The site on this acyl carrier protein from Kitasatospora poses a mixed chemical problem: its largely helical surface places greasy side chains beside polar and acidic ones. A binder has to cover the first kind without stranding the second away from water.

Target: MTDIASEQIPDVISQLVNLIAPTKKDRIGPDTKLVSELGYHSLAMVQMGLTLEDVFEFDGLPQERASALETVQEITDLVRELLDEGEGVLPTVDHLQSIVVPLGGDWPPAS

Starting minibinder: NDDDDDEREWYRFLARILYELIDTASEEEITIILDAIKDLMGDHVSEEQVENLKRLIKRRRERRRR

Backbone model:
């Protein structure tokens, strides 16, 4: 089947974070800081939030929780929490592709 | 430094305004707002990022119309 598995969520988040980041890094880990290491400003945060809503079909992200996110892992944890609560859905590969390709990426990332 | 704190609060304010207008402003108004934000933030915001945000807002509106 062509659905993204829940085990792949960290990889999906890492790719999206790097594609949106004003400062690109070769490696992004769970402790990577959005602002100080990847250069995220408020518009990049808005873009990330809207992208997550689009990828996972969330009906909005709480702004206070989104503005408090500091690391890649915190994004991953938020997404997992919302999905566990029944919010949104795991995307198909085709749906994820439709979002990452315009950002200059590919899923799965080319090696 | 006090300048860093003011800049972060200014960016947060702009993001909040964008979110408040995201569902009600016209595409032309969103473009004006994003262009103004780009001018204020200078090199921190690229033309590509502005185009990506416009696309995301349009997709959000299409999704919410259902």
């Amino acid at each position: 089947m062509t659905d993204i598995a829940s085990e792949q969520i960290p990889d999906v988040i890492s790719q999206l974070v790097n594609l949106i980041a004003p400062t690109k890094k070769d490696r992004i880990g769970p402790d990577t800081k959005l602002v100080s290491e990847l250069g995220y400003h408020s518009l990049a945060m808005v873009q990330m939030g809207l992208t997550l809503e689009d990828v996972f079909e969330f009906d909005g992200l709480p702004q206070e929780r989104a503005s408090a996110l500091e690391t890649v892992q915190e994004i991953t944890d938020l997404v997992r929490e919302l999905l566990d609560e029944g919010e949104g859905v795991l995307p198909t590969v085709d749906h994820l592709q439709s979002i990452v390709v315009p950002l200059g990426g590919d899923w799965p990332p080319a090696s | 430094n006090d300048d860093d704190d003011d800049e972060r609060e200014w960016y947060r304010f702009l993001a909040r305004i964008l979110y408040e207008l995201i569902d009600t402003a016209s595409e032309e108004e969103i473009t004006i707002i994003l262009d103004a934000i780009k001018d204020l933030m200078g090199d921190h915001v690229s033309e590509e990022q502005v185009e990506n945000l416009k696309r995301l807002i349009k997709r959000r509106r299409e999704r919410r119309r259902r």

All structures and binding effects here come from computation, not measurement. Each mutant is compared with the reference, the best design so far, and its mutations carry forward only if it replaces that reference.

## Mutant 1

With L53R and R64Q, the binder is predicted to bind far worse. In its third helix, Leu53 rests against the target's Leu43, Val46 and Gln47, while Arg64 pairs with the target's Asp59. The mutant has no reliable docked structure. Burying a charge is a plausible cause, though the lost salt bridge may also matter.

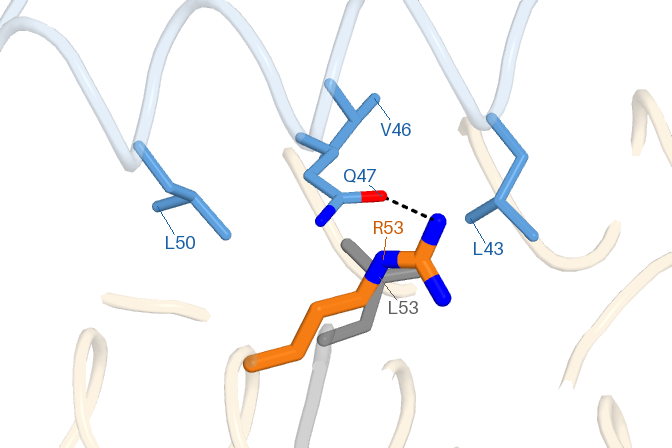
L53R beside the target's Leu43, Val46, Gln47 and Leu50, with old side chains gray, new ones orange and target residues blue. In every panel, a dashed line is a polar contact in that particular model; the description keeps to bonds found in a majority of the models.

## Mutant 2

R59L and R63E have a negative predicted effect. Both third-helix arginines form salt bridges with the target's Asp54, and Arg63 also reaches Glu53. Their replacements only graze the target. Binder Arg60 picks up Asp54, but this acidic patch probably misses the positive charge.

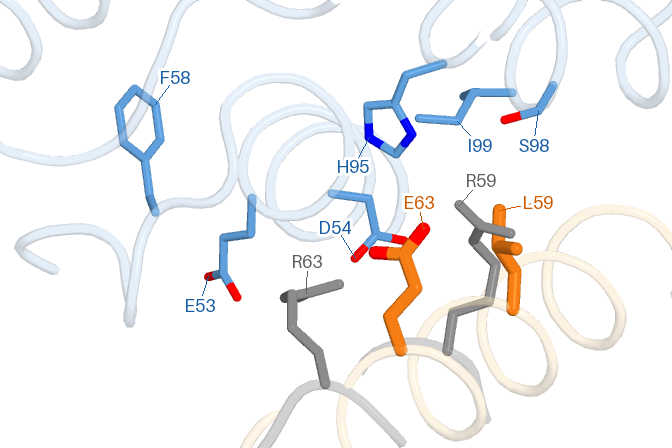
R59L and R63E near the target's Glu53, Asp54, His95 and Ser98.

## Mutant 3

Q49D leaves predicted binding about the same. Gln49, in the third helix, only brushes the target's His41, Ala44 and Gln47, and aspartate brushes Gln47 alone. There seems little to lose here.

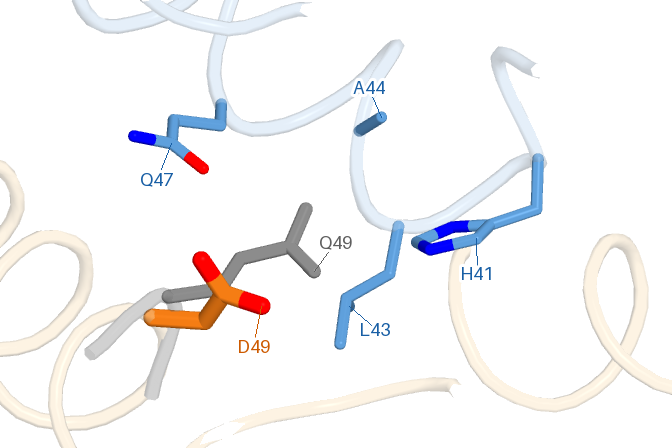
Q49D with the target's His41, Leu43, Ala44 and Gln47.

## Mutant 4

Y19M with H44V is predicted to bind better and becomes the reference. In the first helix, Tyr19 contacts the target's Val46 and Gln63, whereas Met19 lies against Val46 and Leu50. A flexible, nonpolar chain may suit that greasy pair. In the binder's loop, Val44 loses the backbone hydrogen bond that His44 makes to the target's His41. Neither mutation is tested alone, so the credit stays unassigned.

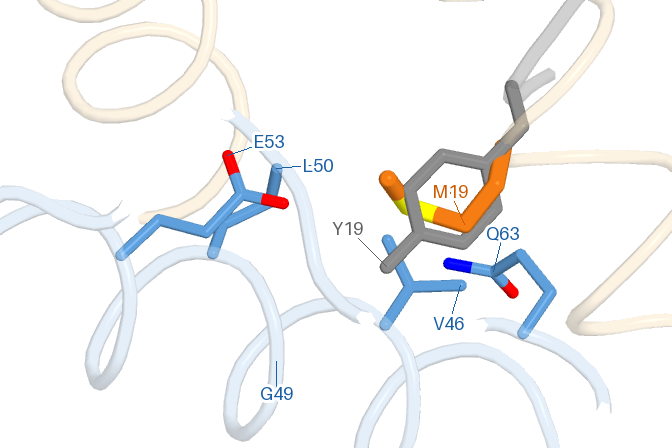
Y19M among the target's Val46, Leu50 and Gln63.

## Mutant 5

For R12F and R63K, the predicted effect is negative. Arg12, in the first helix, lies against the target's Met45 and Ala68 and hydrogen-bonds to the backbone of Ser67 and Leu69. Phenylalanine cannot donate those bonds and merely grazes the target's Ser42, and binder Arg8 loses its salt bridge to Glu70. Lys63 keeps the bridge to the target's Asp54, making position 12 the likelier cause.

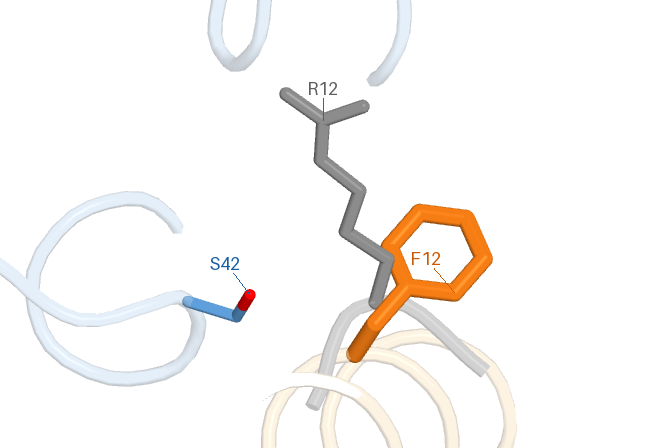
R12F near the target's Ser42, with the old binder superimposed on the new pose.

## Mutant 6

R60H is predicted to bind worse. The third helix's Arg60 forms a salt bridge with the target's Glu53, while histidine offers a hydrogen bond and a contact with Leu50. Being mostly uncharged, it is probably a weaker partner for the carboxylate.

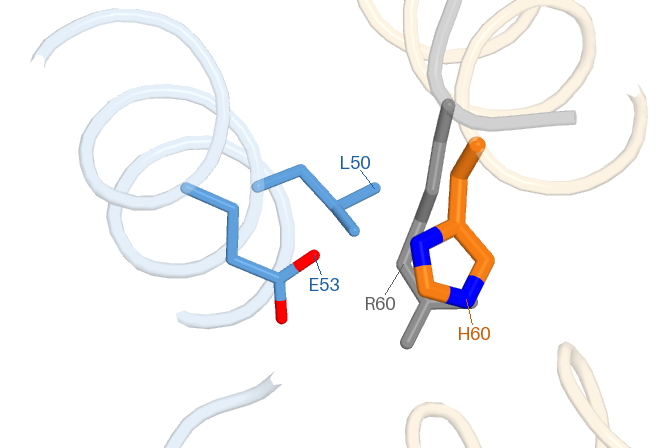
R60H beside the target's Leu50 and Glu53.

## Mutant 7

N52S and L53K have a large negative predicted effect, and no dependable pose emerges. Binder Asn52 has only marginal contacts, but Leu53 covers the target's Leu43 and Val46. Both mutants with a positive charge at 53 lose their pose, suggesting that the patch resists charge, although each carries a second mutation.

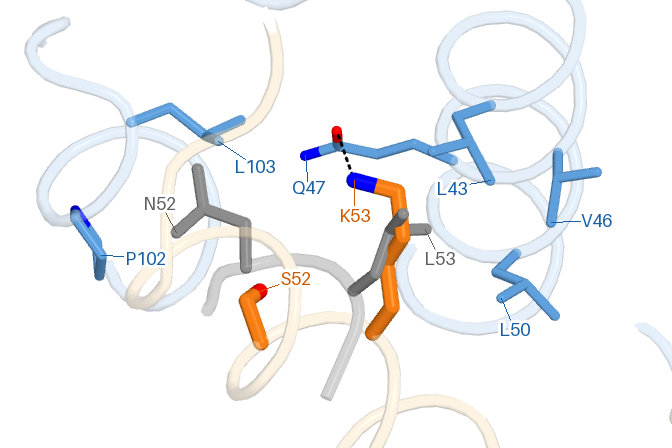
L53K and N52S with the target's Leu43, Val46, Gln47 and Leu103.

## Mutant 8

N52R and R59K produce no clear change in predicted binding. Where Asn52 skims the target, Arg52 hydrogen-bonds to the backbone of its Pro102 and leans on Leu103. Lys59 preserves the salt bridge to the target's Asp54. Extra contacts evidently need not bring a net gain.

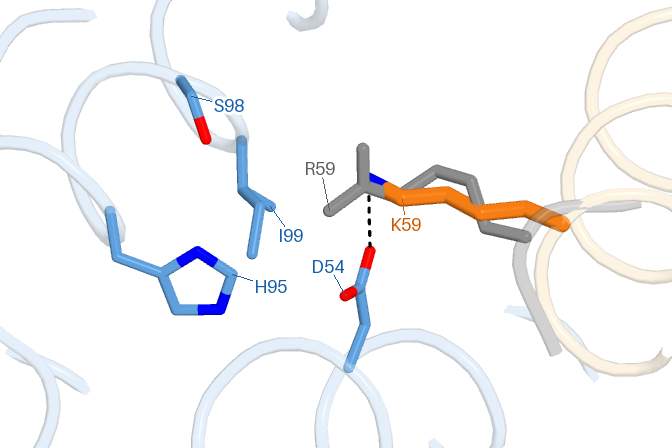
R59K near the target's Asp54, His95, Ser98 and Ile99.

## Mutant 9

L53V has a positive predicted effect and gives a new reference. Valine keeps leucine's contacts with the target's Leu43 and Gln47 but gives up Val46. One turn away, binder Gln49 now hydrogen-bonds to the target's His41 and touches Leu43. The smaller side chain, still nonpolar, may let the helix settle more comfortably.

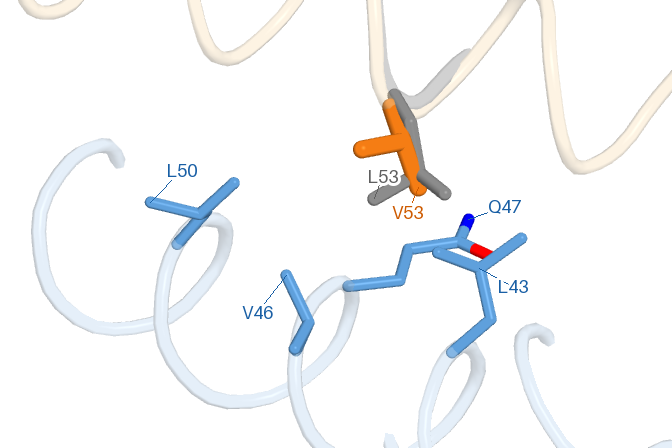
L53V facing the target's Leu43, Val46, Gln47 and Leu50.

## Mutant 10

R60H, now on the Val53 background, is again predicted to bind worse. The salt bridge to the target's Glu53 once more becomes a hydrogen bond, supporting the idea that charge helps here.

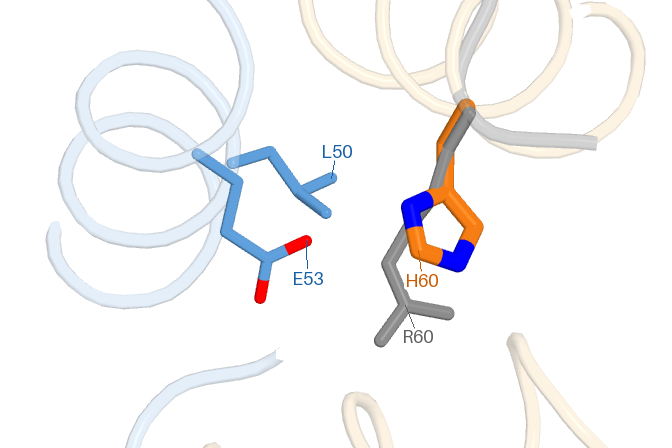
R60H with the target's Leu50 and Glu53.

## Mutant 11

V44Y is predicted to be roughly neutral. In the current reference, this loop residue touches the target's His41 and makes a backbone hydrogen bond to it. Tyrosine loses the packing but keeps the bond, which needs no particular side chain.

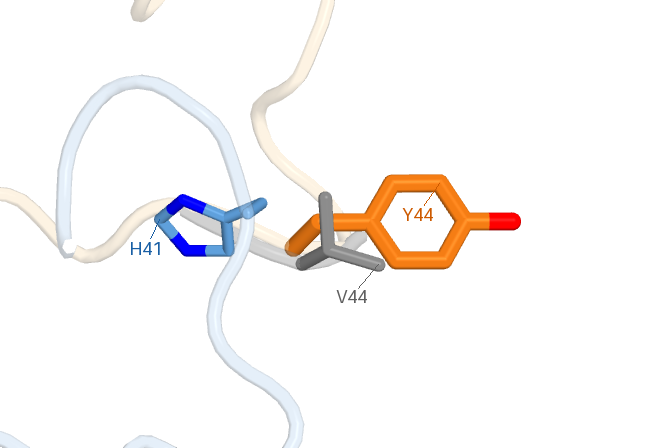
V44Y next to the target's His41.

## Mutant 12

With N1S and R60K, the binder is predicted to bind better, and this becomes the reference. Neither residue at the binder's N-terminus makes a lasting target contact, and Lys60 retains the salt bridge to the target's Glu53. Binder Arg16 gains contacts with Glu64 and Ser67. Lysine supplies the same charge as arginine, but the contacts do not reveal which mutation helps.

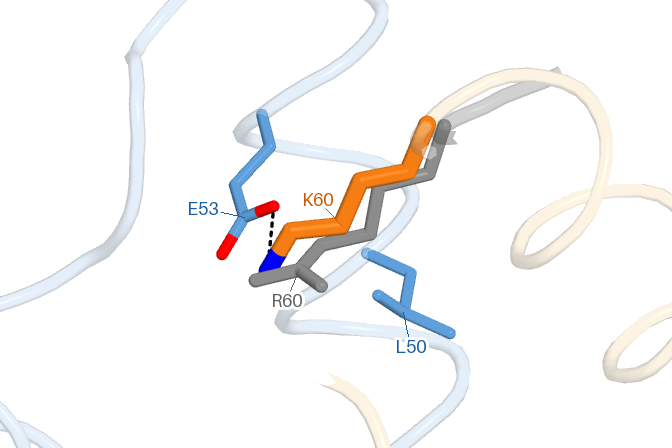
R60K beside the target's Leu50 and Glu53.

## Mutant 13

The predicted effect of R16A and D23S, both in the first helix, is negative. Arg16 lies along the target's Glu64 and Ser67, whereas alanine just grazes Gln63. Position 23 has no stable contact in either form, so the lost reach at 16 is the more likely explanation.

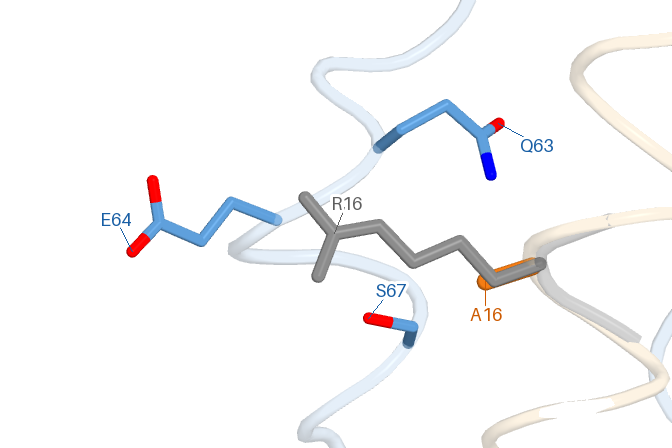
R16A near the target's Gln63, Glu64 and Ser67.

## Mutant 14

R12I is predicted to bind far worse. Arg12's packing on the target's Met45 and Ala68 disappears, along with its hydrogen bonds to the backbone of Ser67, Ala68 and Leu69. Isoleucine only skims the target's Ser42, and binder Tyr11 loses its backbone bond to that serine. In this background, arginine seems to hold the first helix in place.

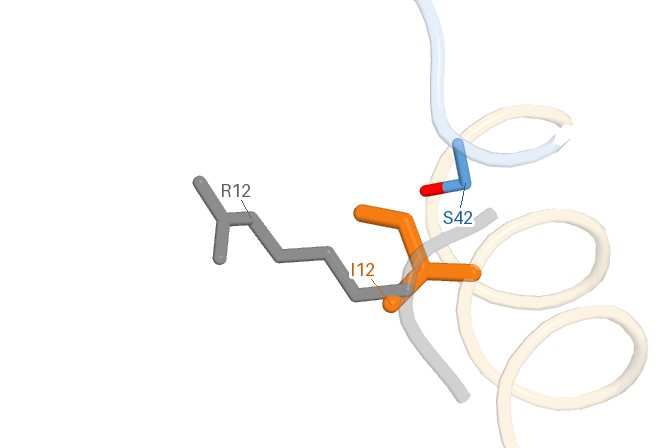
R12I near the target's Ser42, with the old binder overlaid on the new pose.

## Mutant 15

L56A and K60H leave predicted binding essentially level. In the third helix, Ala56 keeps leucine's contact with the target's Leu50 but drops Gln47. His60 trades the Glu53 salt bridge for packing on Leu50. Perhaps the smaller neighbor makes room for histidine, but the salt bridge is evidently not indispensable.

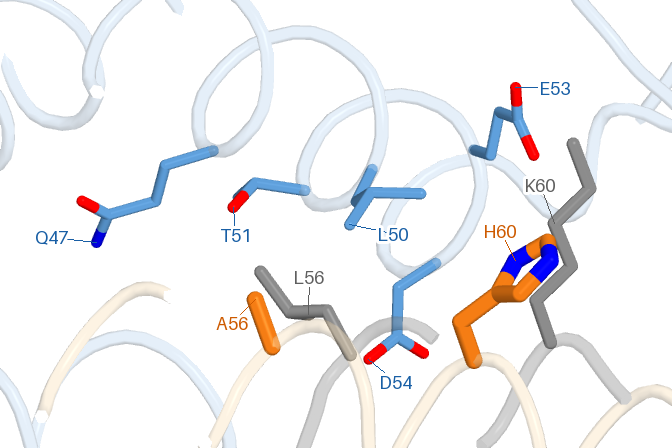
L56A and K60H with the target's Gln47, Leu50 and Glu53.

## Mutant 16

W10S with R12I is predicted to bind better and replaces the reference. Ile12 lacks arginine's hydrogen bonds but now sits against the target's Met45 and Ser67, while binder Arg8 takes over bonding to the backbone of Ala68 and Leu69. Only W10S separates this from mutant 14, so it accounts for the rescue. How is unclear, since tryptophan and serine both merely brush the target's Ser42.

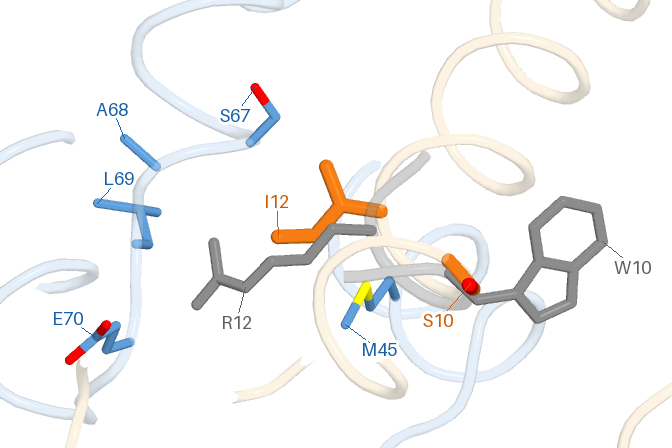
R12I and W10S with the target's Met45, Ser67, Ala68 and Leu69.

## What the target asks of a binder

Mutant 16 is the best design overall, with a confidently modelled interface and far better predicted binding than the start. It carries N1S, W10S, R12I, Y19M, H44V, L53V and R60K.

Final design: SDDDDDERESYIFLARILMELIDTASEEEITIILDAIKDLMGDVVSEEQVENVKRLIKRKRERRRR

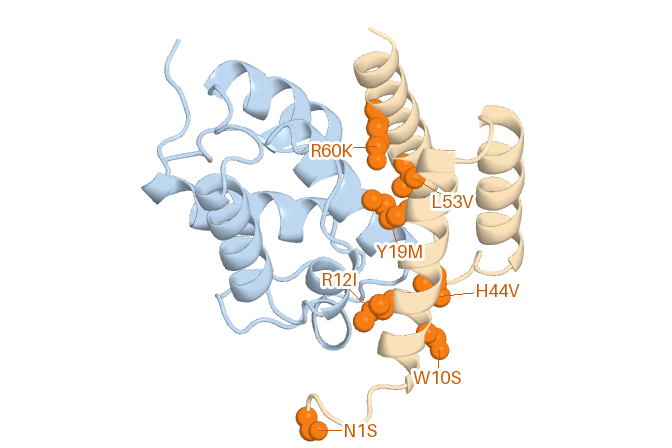
The final complex, with the target pale blue, the binder pale orange and the side chains changed from the start as orange spheres.

The predictions favor nonpolar cover for the target's Leu43, Met45, Val46 and Leu50, supplied by binder Tyr11, Ile12, Ala15, Leu18, Met19, Val53 and Leu56. At 53, valine is preferred to leucine, and positive charge is best avoided.

Along the acidic edge, they favor arginine or lysine at binder positions 59, 60, 63 and 64, facing the target's Glu53, Asp54 and Asp59. Avoid removing several of these charges together, or using histidine at 60 alongside Leu56.

On the first helix, they favor a long side chain at 16 and a hydrogen-bond donor for the target's backbone around Ala68 and Leu69. Either Arg12 or Arg8 can be that donor, but isoleucine at 12 is favored only together with serine at 10.